Student: The target is a D-alanyl-D-alanine dipeptidase from an unclassified Catellatospora: MTQPSQDDQGPAVEVRECGEPLVDLRHQEALLVDPAVAAALVRVGVADRLVTAQTLLPIGMRLLVVSGRCPVWLHHTGAAADLRMCTGDGATVVMDAATAARLGAALVAAGLVGDPDRPWHWSYGDLAWARHRGAAYTRYGPVADLAGPGV

The starting design is a 66-residue minibinder: SRSRKEELLKRFFKYMKIIFRNFPDDYKEYKEQYGDDSDEELEEFFEQFGEIAKQFIENFLILLRL

The two are predicted to dock like this:
Amino acid sequence: MTQPSQDDQGPAVEVRECGEPLVDLRHQEALLVDPAVAAALVRVGVADRLVTAQTLLPIGMRLLVVSGRCPVWLHHTGAAADLRMCTGDGATVVMDAATAARLGAALVAAGLVGDPDRPWHWSYGDLAWARHRGAAYTRYGPVADLAGPGV
Amino acid sequence: SRSRKEELLKRFFKYMKIIFRNFPDDYKEYKEQYGDDSDEELEEFFEQFGEIAKQFIENFLILLRL
């Protein structure tokens, strides 16, 4: 007997690649990027969803793109960004529960998913996003597999 | 002022284009997750998009009054 379902061990998600190019968030006028960030390259669709989230935040609240680097996952798909909240002039906002919920609601409405172990980390179209939503496929695979100019 | 309102209106259309650009991809992803084209799925999806558009418009109206 013994029929422990292998389905209980994890979802089967196929990695698929839609081919979207990368864009630099430092060139997105709607978003603020911490000056310490040297490069903030994300997929076009991710940039669009960050701008959408920005438009959903209350007036006076701004998304701030911070260091997107984590050695373990490095944002190798271009699908993730590390985010904080700030005021319009870049001042840090205190992240009480109501503020964090407001930021999260805007990001979720824009289609991004958060990482409960790394609350600043948000992504769209990658494995984490697909598993969270119960999707069968990713939208983005590793950036190294894109056909395009080097570098 | 009038110049400020003109700039805000330009931003409104720019951001509206971005929100609408997301809509077909969101719909496709929604369909792929459920694997069918039921009328209930379509209605629920349109309601979610409607809430996004409503919030965007409300924020824009607040900004105009400042």
């Amino acid at each position: 007997m013994t029929q422990p379902s292998q389905d209980d061990q994890g979802p089967a998600v196929e990695v698929r690649e839609c081919g979207e190019p990368l864009v630099d968030l430092r060139h997105q006028e709607a978003l603020l990027v911490d000056p310490a960030v040297a490069a903030a390259l994300v997929r076009v669709g991710v940039a669009d969803r960050l701008v959408t989230a920005q438009t959903l935040l209350p007036i006076g609240m701004r998304l701030l793109v911070v260091s997107g680097r984590c050695p373990v996952w490095l944002h190798h798909t271009g699908a993730a960004a590390d985010l904080r909240m700030c005021t319009g002039d870049g001042a840090t906002v205190v992240m009480d529960a109501a503020t964090a919920a407001r930021l999260g609601a805007a990001l979720v409405a824009a289609g991004l998913v958060g990482d409960p172990d790394r609350p600043w980390h948000w992504s769209y179209g990658d494995l984490a996003w697909a598993r969270h939503r119960g999707a069968a496929y990713t939208r983005y695979g590793p950036v190294a597999d894109l056909a395009g100019p080097g570098v | 002022s009038r110049s400020r309102k003109e700039e805000l209106l330009k931003r409104f259309f720019k951001y509206m284009k971005i929100i609408f650009r997301n809509f077909p991809d969101d719909y496709k992803e929604y369909k792929e997750q459920y694997g069918d084209d039921s009328d209930e799925e379509l209605e629920e999806f349109f309601e979610q998009f409607g809430e996004i558009a409503k919030q965007f418009i409300e924020n824009f109206l607040i900004l105009l009054r400042l």

How does it sit?

Tutor: Two helices lie against the target. On the first, Tyr15, Ile18 and Ile19 make nonpolar contacts, while Arg21 and Asp26 pair with target Asp48 and Arg49. The second covers target Thr55, Leu56 and Ile59. All structures and binding effects here are computed, not measured. Each variant is compared with the parent, the best design so far.

Student: Binder Asn22 touches target Arg49 and hydrogen-bonds to Thr52. Binder Glu29 hydrogen-bonds to target Tyr124, touches Trp129 and pairs with Arg139. Do aspartate in place of Asn22 and valine in place of Glu29 make a better or worse binder?

Tutor: A far worse one, as predicted, with no reliable placement. Valine cannot keep those polar bonds, but either swap could be responsible.

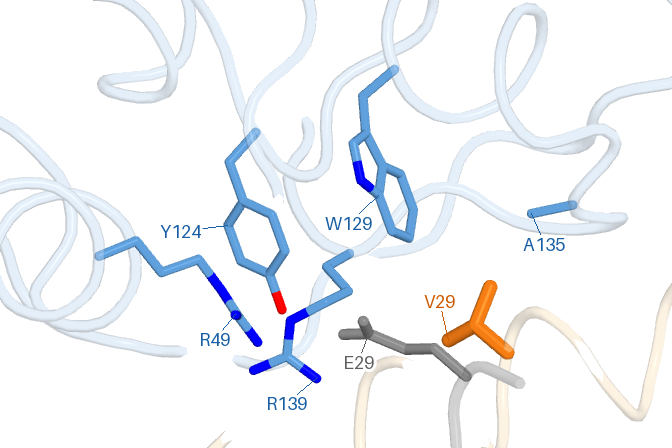
Valine in place of Glu29 near target Tyr124, Trp129 and Arg139, with the old side chain gray, the new orange and target residues blue. Here and below, any dashes link polar atoms that lie close in one sampled model; the text goes by what most predictions agree on, which may be fewer bonds.

Student: Binder Asp26 pairs with target Arg49, and binder Ile52 rests on target Leu56 and Ala109. Imagine glutamate in place of Asp26 and serine in place of Ile52. How would affinity compare?

Tutor: Predicted affinity is much lower, and the docking is uncertain. Glutamate keeps the charge, so losing isoleucine's greasy bulk is a plausible cause, though unproven.

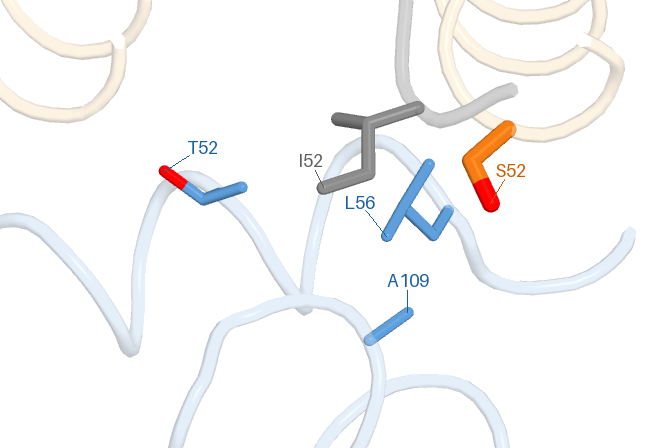
Serine in place of Ile52, near target Leu56 and Ala109.

Student: Binder Phe56 lies on target Thr55, and binder Leu63 on target Ile59. Are methionine in place of Phe56 and alanine in place of Leu63 likely to strengthen binding?

Tutor: No, they are expected to weaken it greatly, leaving no trustworthy arrangement. Trimming two nonpolar contacts together may cost too much.

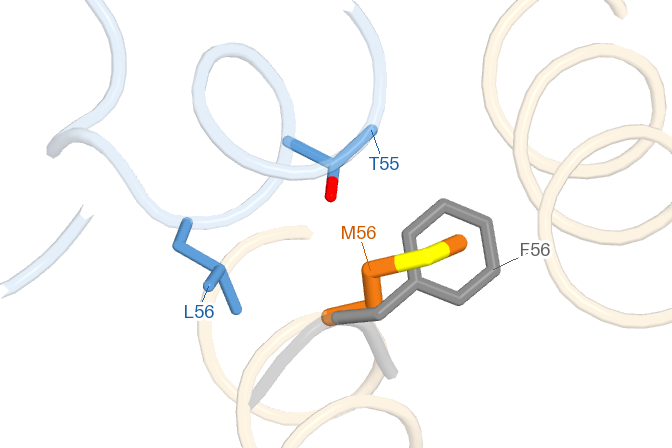
Methionine in place of Phe56, near target Thr55 and Leu56.

Student: Could tryptophan in place of Asp26, the partner of target Arg49, weaken the interaction?

Tutor: Yes, the prediction is weaker. The ring meets target Arg49, Thr52 and Ala110, binder Glu29 takes over the salt bridge, and binder Gln33 bonds to target Arg133. But binder Asn22 loses both contacts, and binder Asn59 its bond to target Leu56's backbone. The bulk probably disturbs the fit.

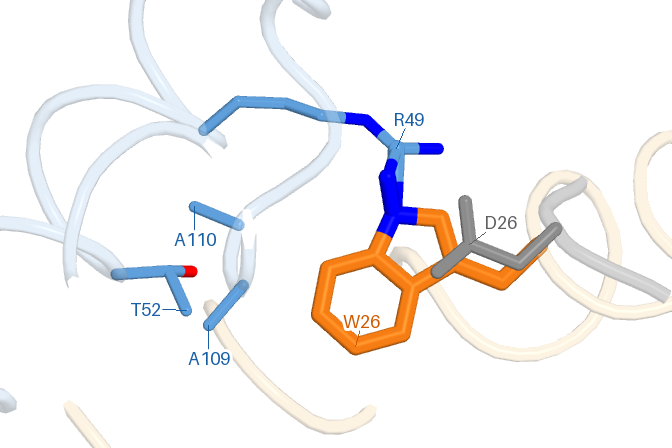
Tryptophan in place of Asp26, near target Arg49, Thr52 and Ala110.

Student: Binder Glu32 only grazes target Tyr137. Where does phenylalanine in place of Glu32 stand?

Tutor: Far behind the parent in predicted binding, without a dependable pose. So faint an original contact doesn't explain that.

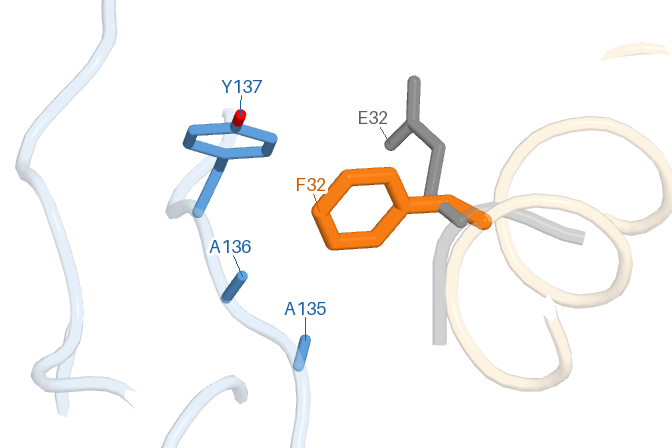
Phenylalanine in place of Glu32, near target Tyr137.

Student: Binder Glu29 meets target Tyr124, Trp129 and Arg139, while binder Leu66 brushes target Ile59. Do aspartate in place of Glu29 and methionine in place of Leu66 favor binding?

Tutor: They favor it in the predictions, and this variant becomes the parent. Aspartate keeps target Tyr124 and Trp129 but loses the Arg139 salt bridge, while methionine settles against target Ile59. Its flexible reach may help, but neither swap can be credited alone.

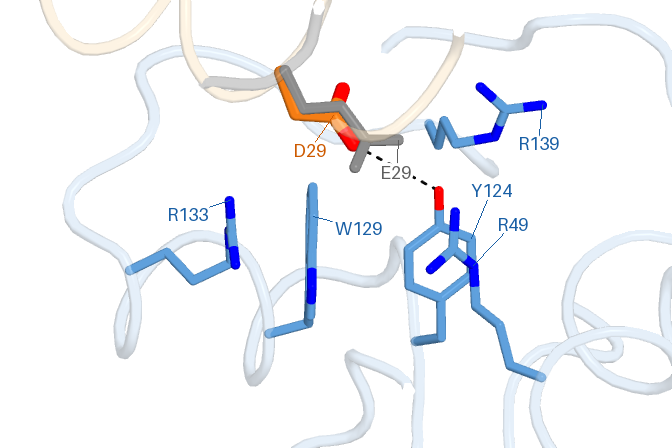
Aspartate in place of Glu29, near target Tyr124, Trp129 and Arg139.

Student: Binder Lys14 now scarcely reaches target Glu29, and binder Leu63 lies on target Ile59. Do histidine in place of Lys14 and valine in place of Leu63 make a better or worse binder?

Tutor: A worse one, by prediction. Histidine finds no lasting partner, valine still touches target Ile59, and binder Gln33 gains target Ala135. Lost charge or reduced bulk could be the cause.

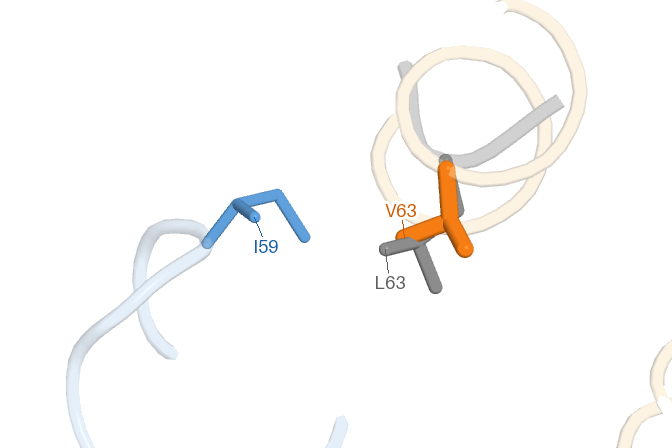
Valine in place of Leu63, near target Ile59.

Student: Binder Tyr15 spans target Ala30, Val51 and Thr55. Imagine only aspartate in place of Tyr15. How would affinity compare?

Tutor: It is predicted to be lower. Aspartate retains only target Thr55, presumably because a short, charged group covers this largely nonpolar patch poorly.

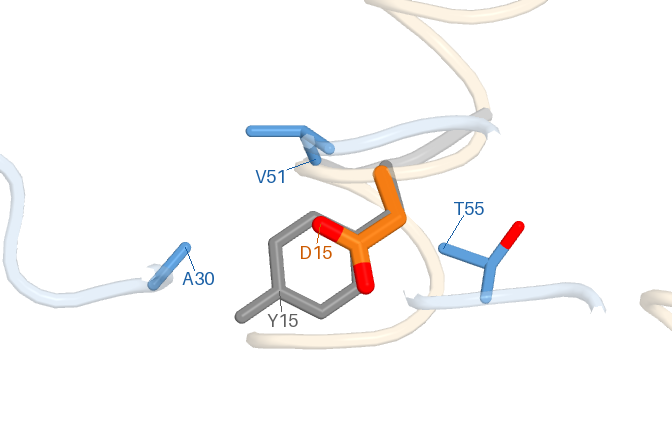
Aspartate in place of Tyr15, near target Ala30, Val51 and Thr55.

Student: Binder Lys14 skims target Glu29, and binder Ile52 contacts target Leu56 and Ala109. Are asparagine in place of Lys14 and serine in place of Ile52 likely to strengthen binding?

Tutor: No, a large loss is predicted, with no settled placement. Serine here has now accompanied two such losses, which suggests the nonpolar contact matters, though it never comes alone.

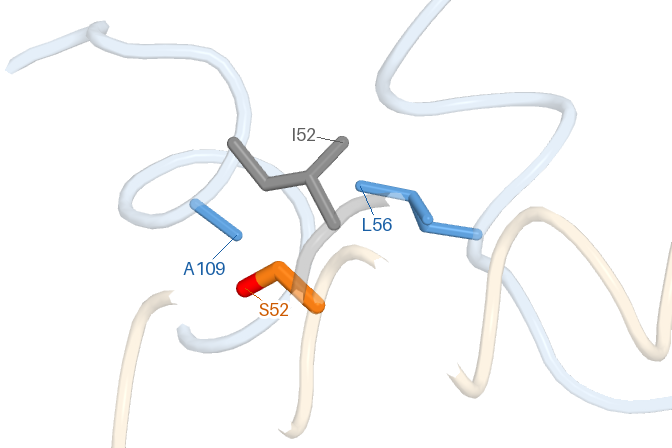
Serine in place of Ile52, beside target Leu56 and Ala109.

Student: Binder Asp26 pairs with target Arg49, and binder Phe56 covers target Thr55. Could glutamate in place of Asp26 and tryptophan in place of Phe56 weaken the interaction?

Tutor: Yes, severely, according to the prediction, and the pose is unreliable. Both keep their chemistry but grow, so either may fit badly. Glutamate also becomes a suspect in its earlier pairing with serine.

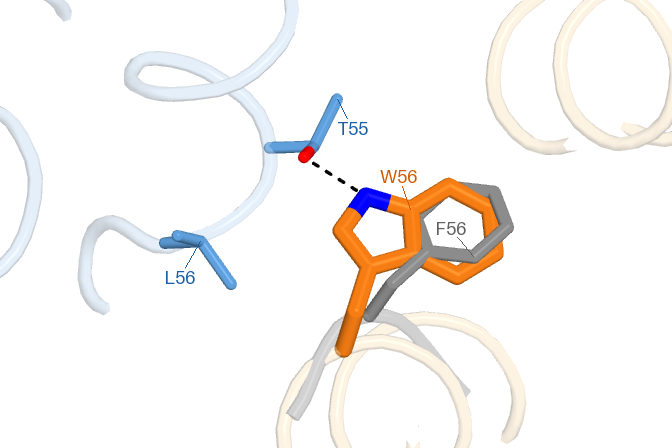
Tryptophan in place of Phe56, near target Thr55 and Leu56.

Student: Binder Tyr30 has no stable target contact, while binder Phe56 has target Thr55. Where do glutamine in place of Tyr30 and asparagine in place of Phe56 leave us?

Tutor: Behind the parent in computed binding. Glutamine stays unengaged and asparagine hydrogen-bonds to target Thr55. However, binder Asp29 loses target Trp129, binder Gln33 loses target Arg133's backbone, and binder Ile52 loses target Ala109. The lost rings may have supported the wider fit.

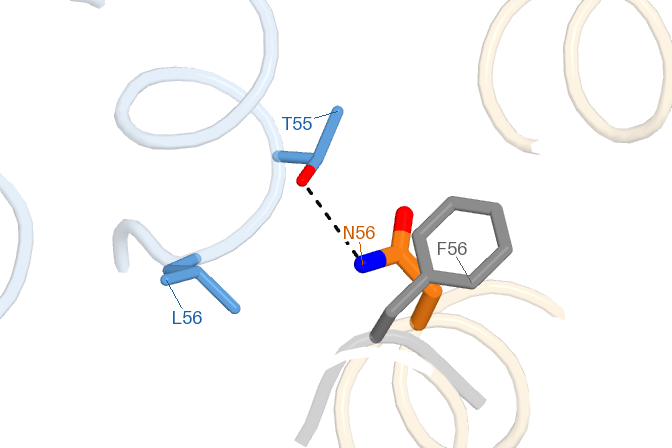
Asparagine in place of Phe56, near target Thr55 and Leu56.

Student: Binder Gln55 leans on target Leu56. Does threonine in place of Gln55 favor or disfavor binding?

Tutor: Neither; predicted binding is about the same, and the parent stays. Threonine keeps that contact, which apparently doesn't need glutamine's length.

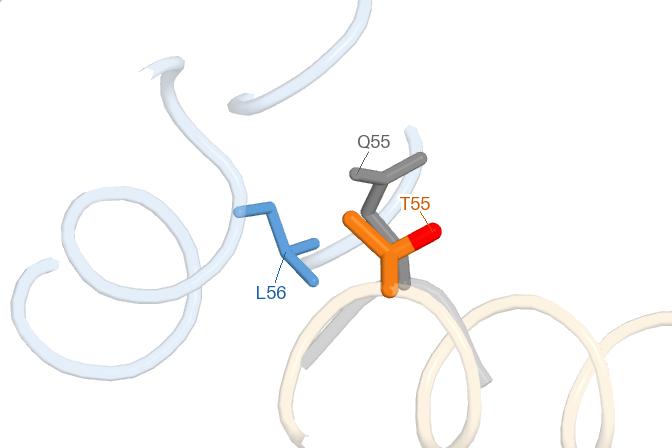
Threonine in place of Gln55, near target Leu56.

Student: Binder Asn59 hydrogen-bonds to the backbone of target Thr55, Leu56 and Leu57, and touches target Ile59. Does valine in place of Asn59 make a better or worse binder?

Tutor: A much worse one is predicted, with no credible docking. Valine's side chain cannot hydrogen-bond, which probably removes an anchor.

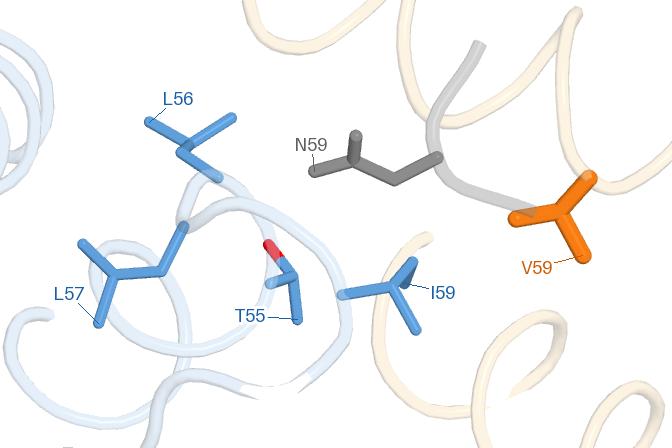
Valine in place of Asn59, overlaid on the parent's pose near target Thr55, Leu56 and Leu57.

Student: Imagine glutamine in place of Asn59, facing that same backbone. How would affinity compare?

Tutor: Expected affinity is far lower. Glutamine merely brushes target Thr55, Leu57, Pro58 and Ile59, and binder Ile52 loses target Ala109. One extra carbon seems to misplace the amide, so geometry matters alongside chemistry.

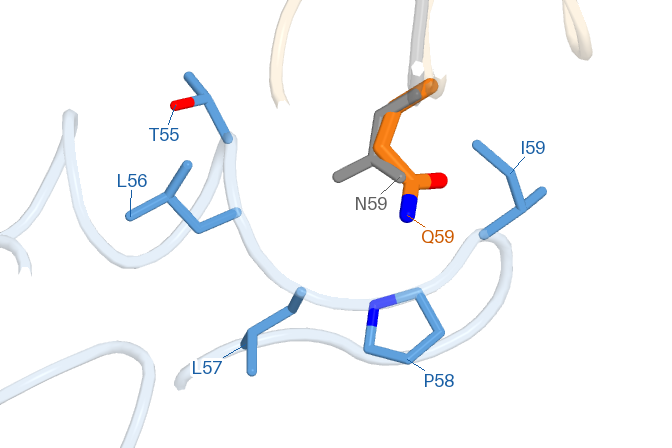
Glutamine in place of Asn59, near target Thr55, Leu57, Pro58 and Ile59.

Student: Binder Asp26 pairs with target Arg49, and binder Ile52 meets target Leu56 and Ala109. Are glutamine in place of Asp26 and alanine in place of Ile52 likely to strengthen binding?

Tutor: No, predicted binding drops sharply and the placement is doubtful. One swap removes a charge and the other nonpolar bulk; either could matter.

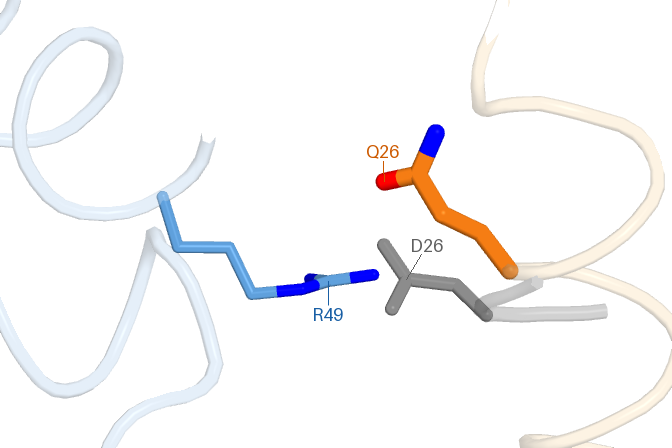
Glutamine in place of Asp26, overlaid on the parent's pose near target Arg49.

Student: Binder Asp25 touches and pairs with target Arg139, but sits near the like-charged target Glu20. Could arginine in place of Asp25 weaken the interaction?

Tutor: Unlikely; it is predicted to strengthen it, and this variant becomes the parent. Arginine forms salt bridges with target Glu20 and Asp48 and touches Gly45 and Arg139. Reaching both acids apparently outweighs the repulsion from Arg139.

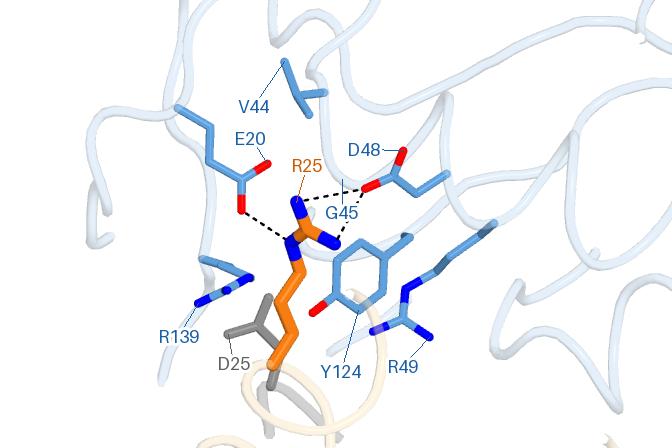
Arginine in place of Asp25, near target Glu20, Gly45, Asp48 and Arg139.

Student: Binder Tyr15 covers target Ala30, Val51 and Thr55, and binder Phe56 shares that threonine. Where does a variant with aspartate in place of Tyr15 and threonine in place of Phe56 stand?

Tutor: Far behind the parent, as modelled. Aspartate keeps only target Thr55, to which the new threonine hydrogen-bonds. Binder Asn59 gains contact with target Ile59 but loses its bond to target Leu56's backbone. Small polar groups probably cannot replace the two rings' coverage.

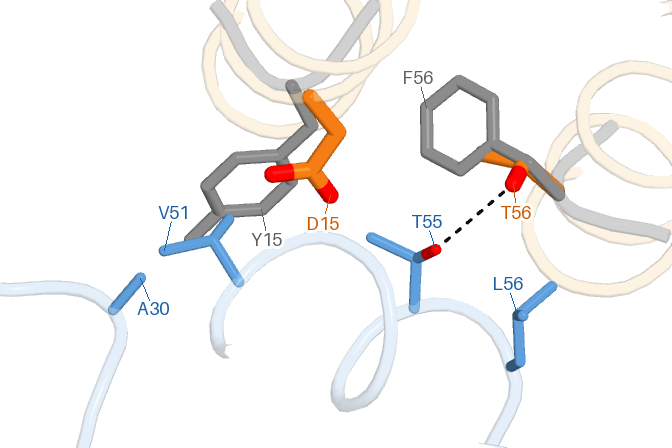
Aspartate in place of Tyr15 and threonine in place of Phe56, near target Ala30, Val51, Thr55 and Leu56.

Student: Which design is best overall?

Tutor: The one carrying Arg25, Asp29 and Met66, with a confidently modelled interface and far better predicted binding than the start: SRSRKEELLKRFFKYMKIIFRNFPRDYKDYKEQYGDDSDEELEEFFEQFGEIAKQFIENFLILLRM

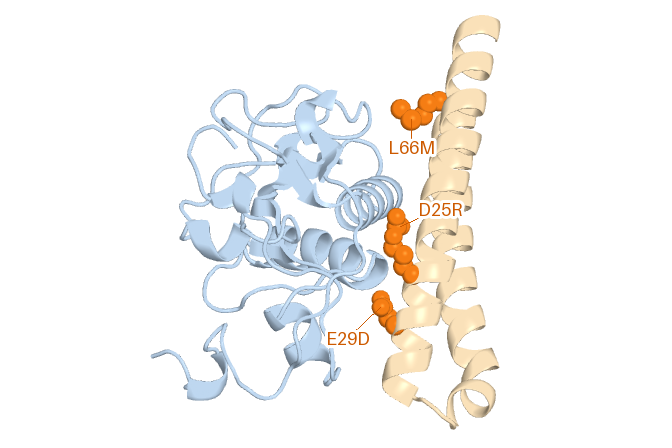
The final complex, target pale blue and binder pale orange, with side chains that differ from the start as orange spheres.

Student: What does this target want from a binder?

Tutor: The clearest predictions favor asparagine at binder position 59 for the target backbone, tyrosine at 15 over target Ala30, Val51 and Thr55, arginine at 25 for target Glu20 and Asp48, and aspartate at 26 for target Arg49. Paired swaps suggest, less firmly, keeping nonpolar Ile52, Phe56 and Leu63 against target Leu56, Thr55 and Ile59, respectively, and adopting Asp29 with Met66. Binder position 55 accepts glutamine or threonine. The predictions disfavor lengthening Asn59 or removing its amide, placing bulky rings at 26 or 32, and trading nonpolar coverage for small polar side chains.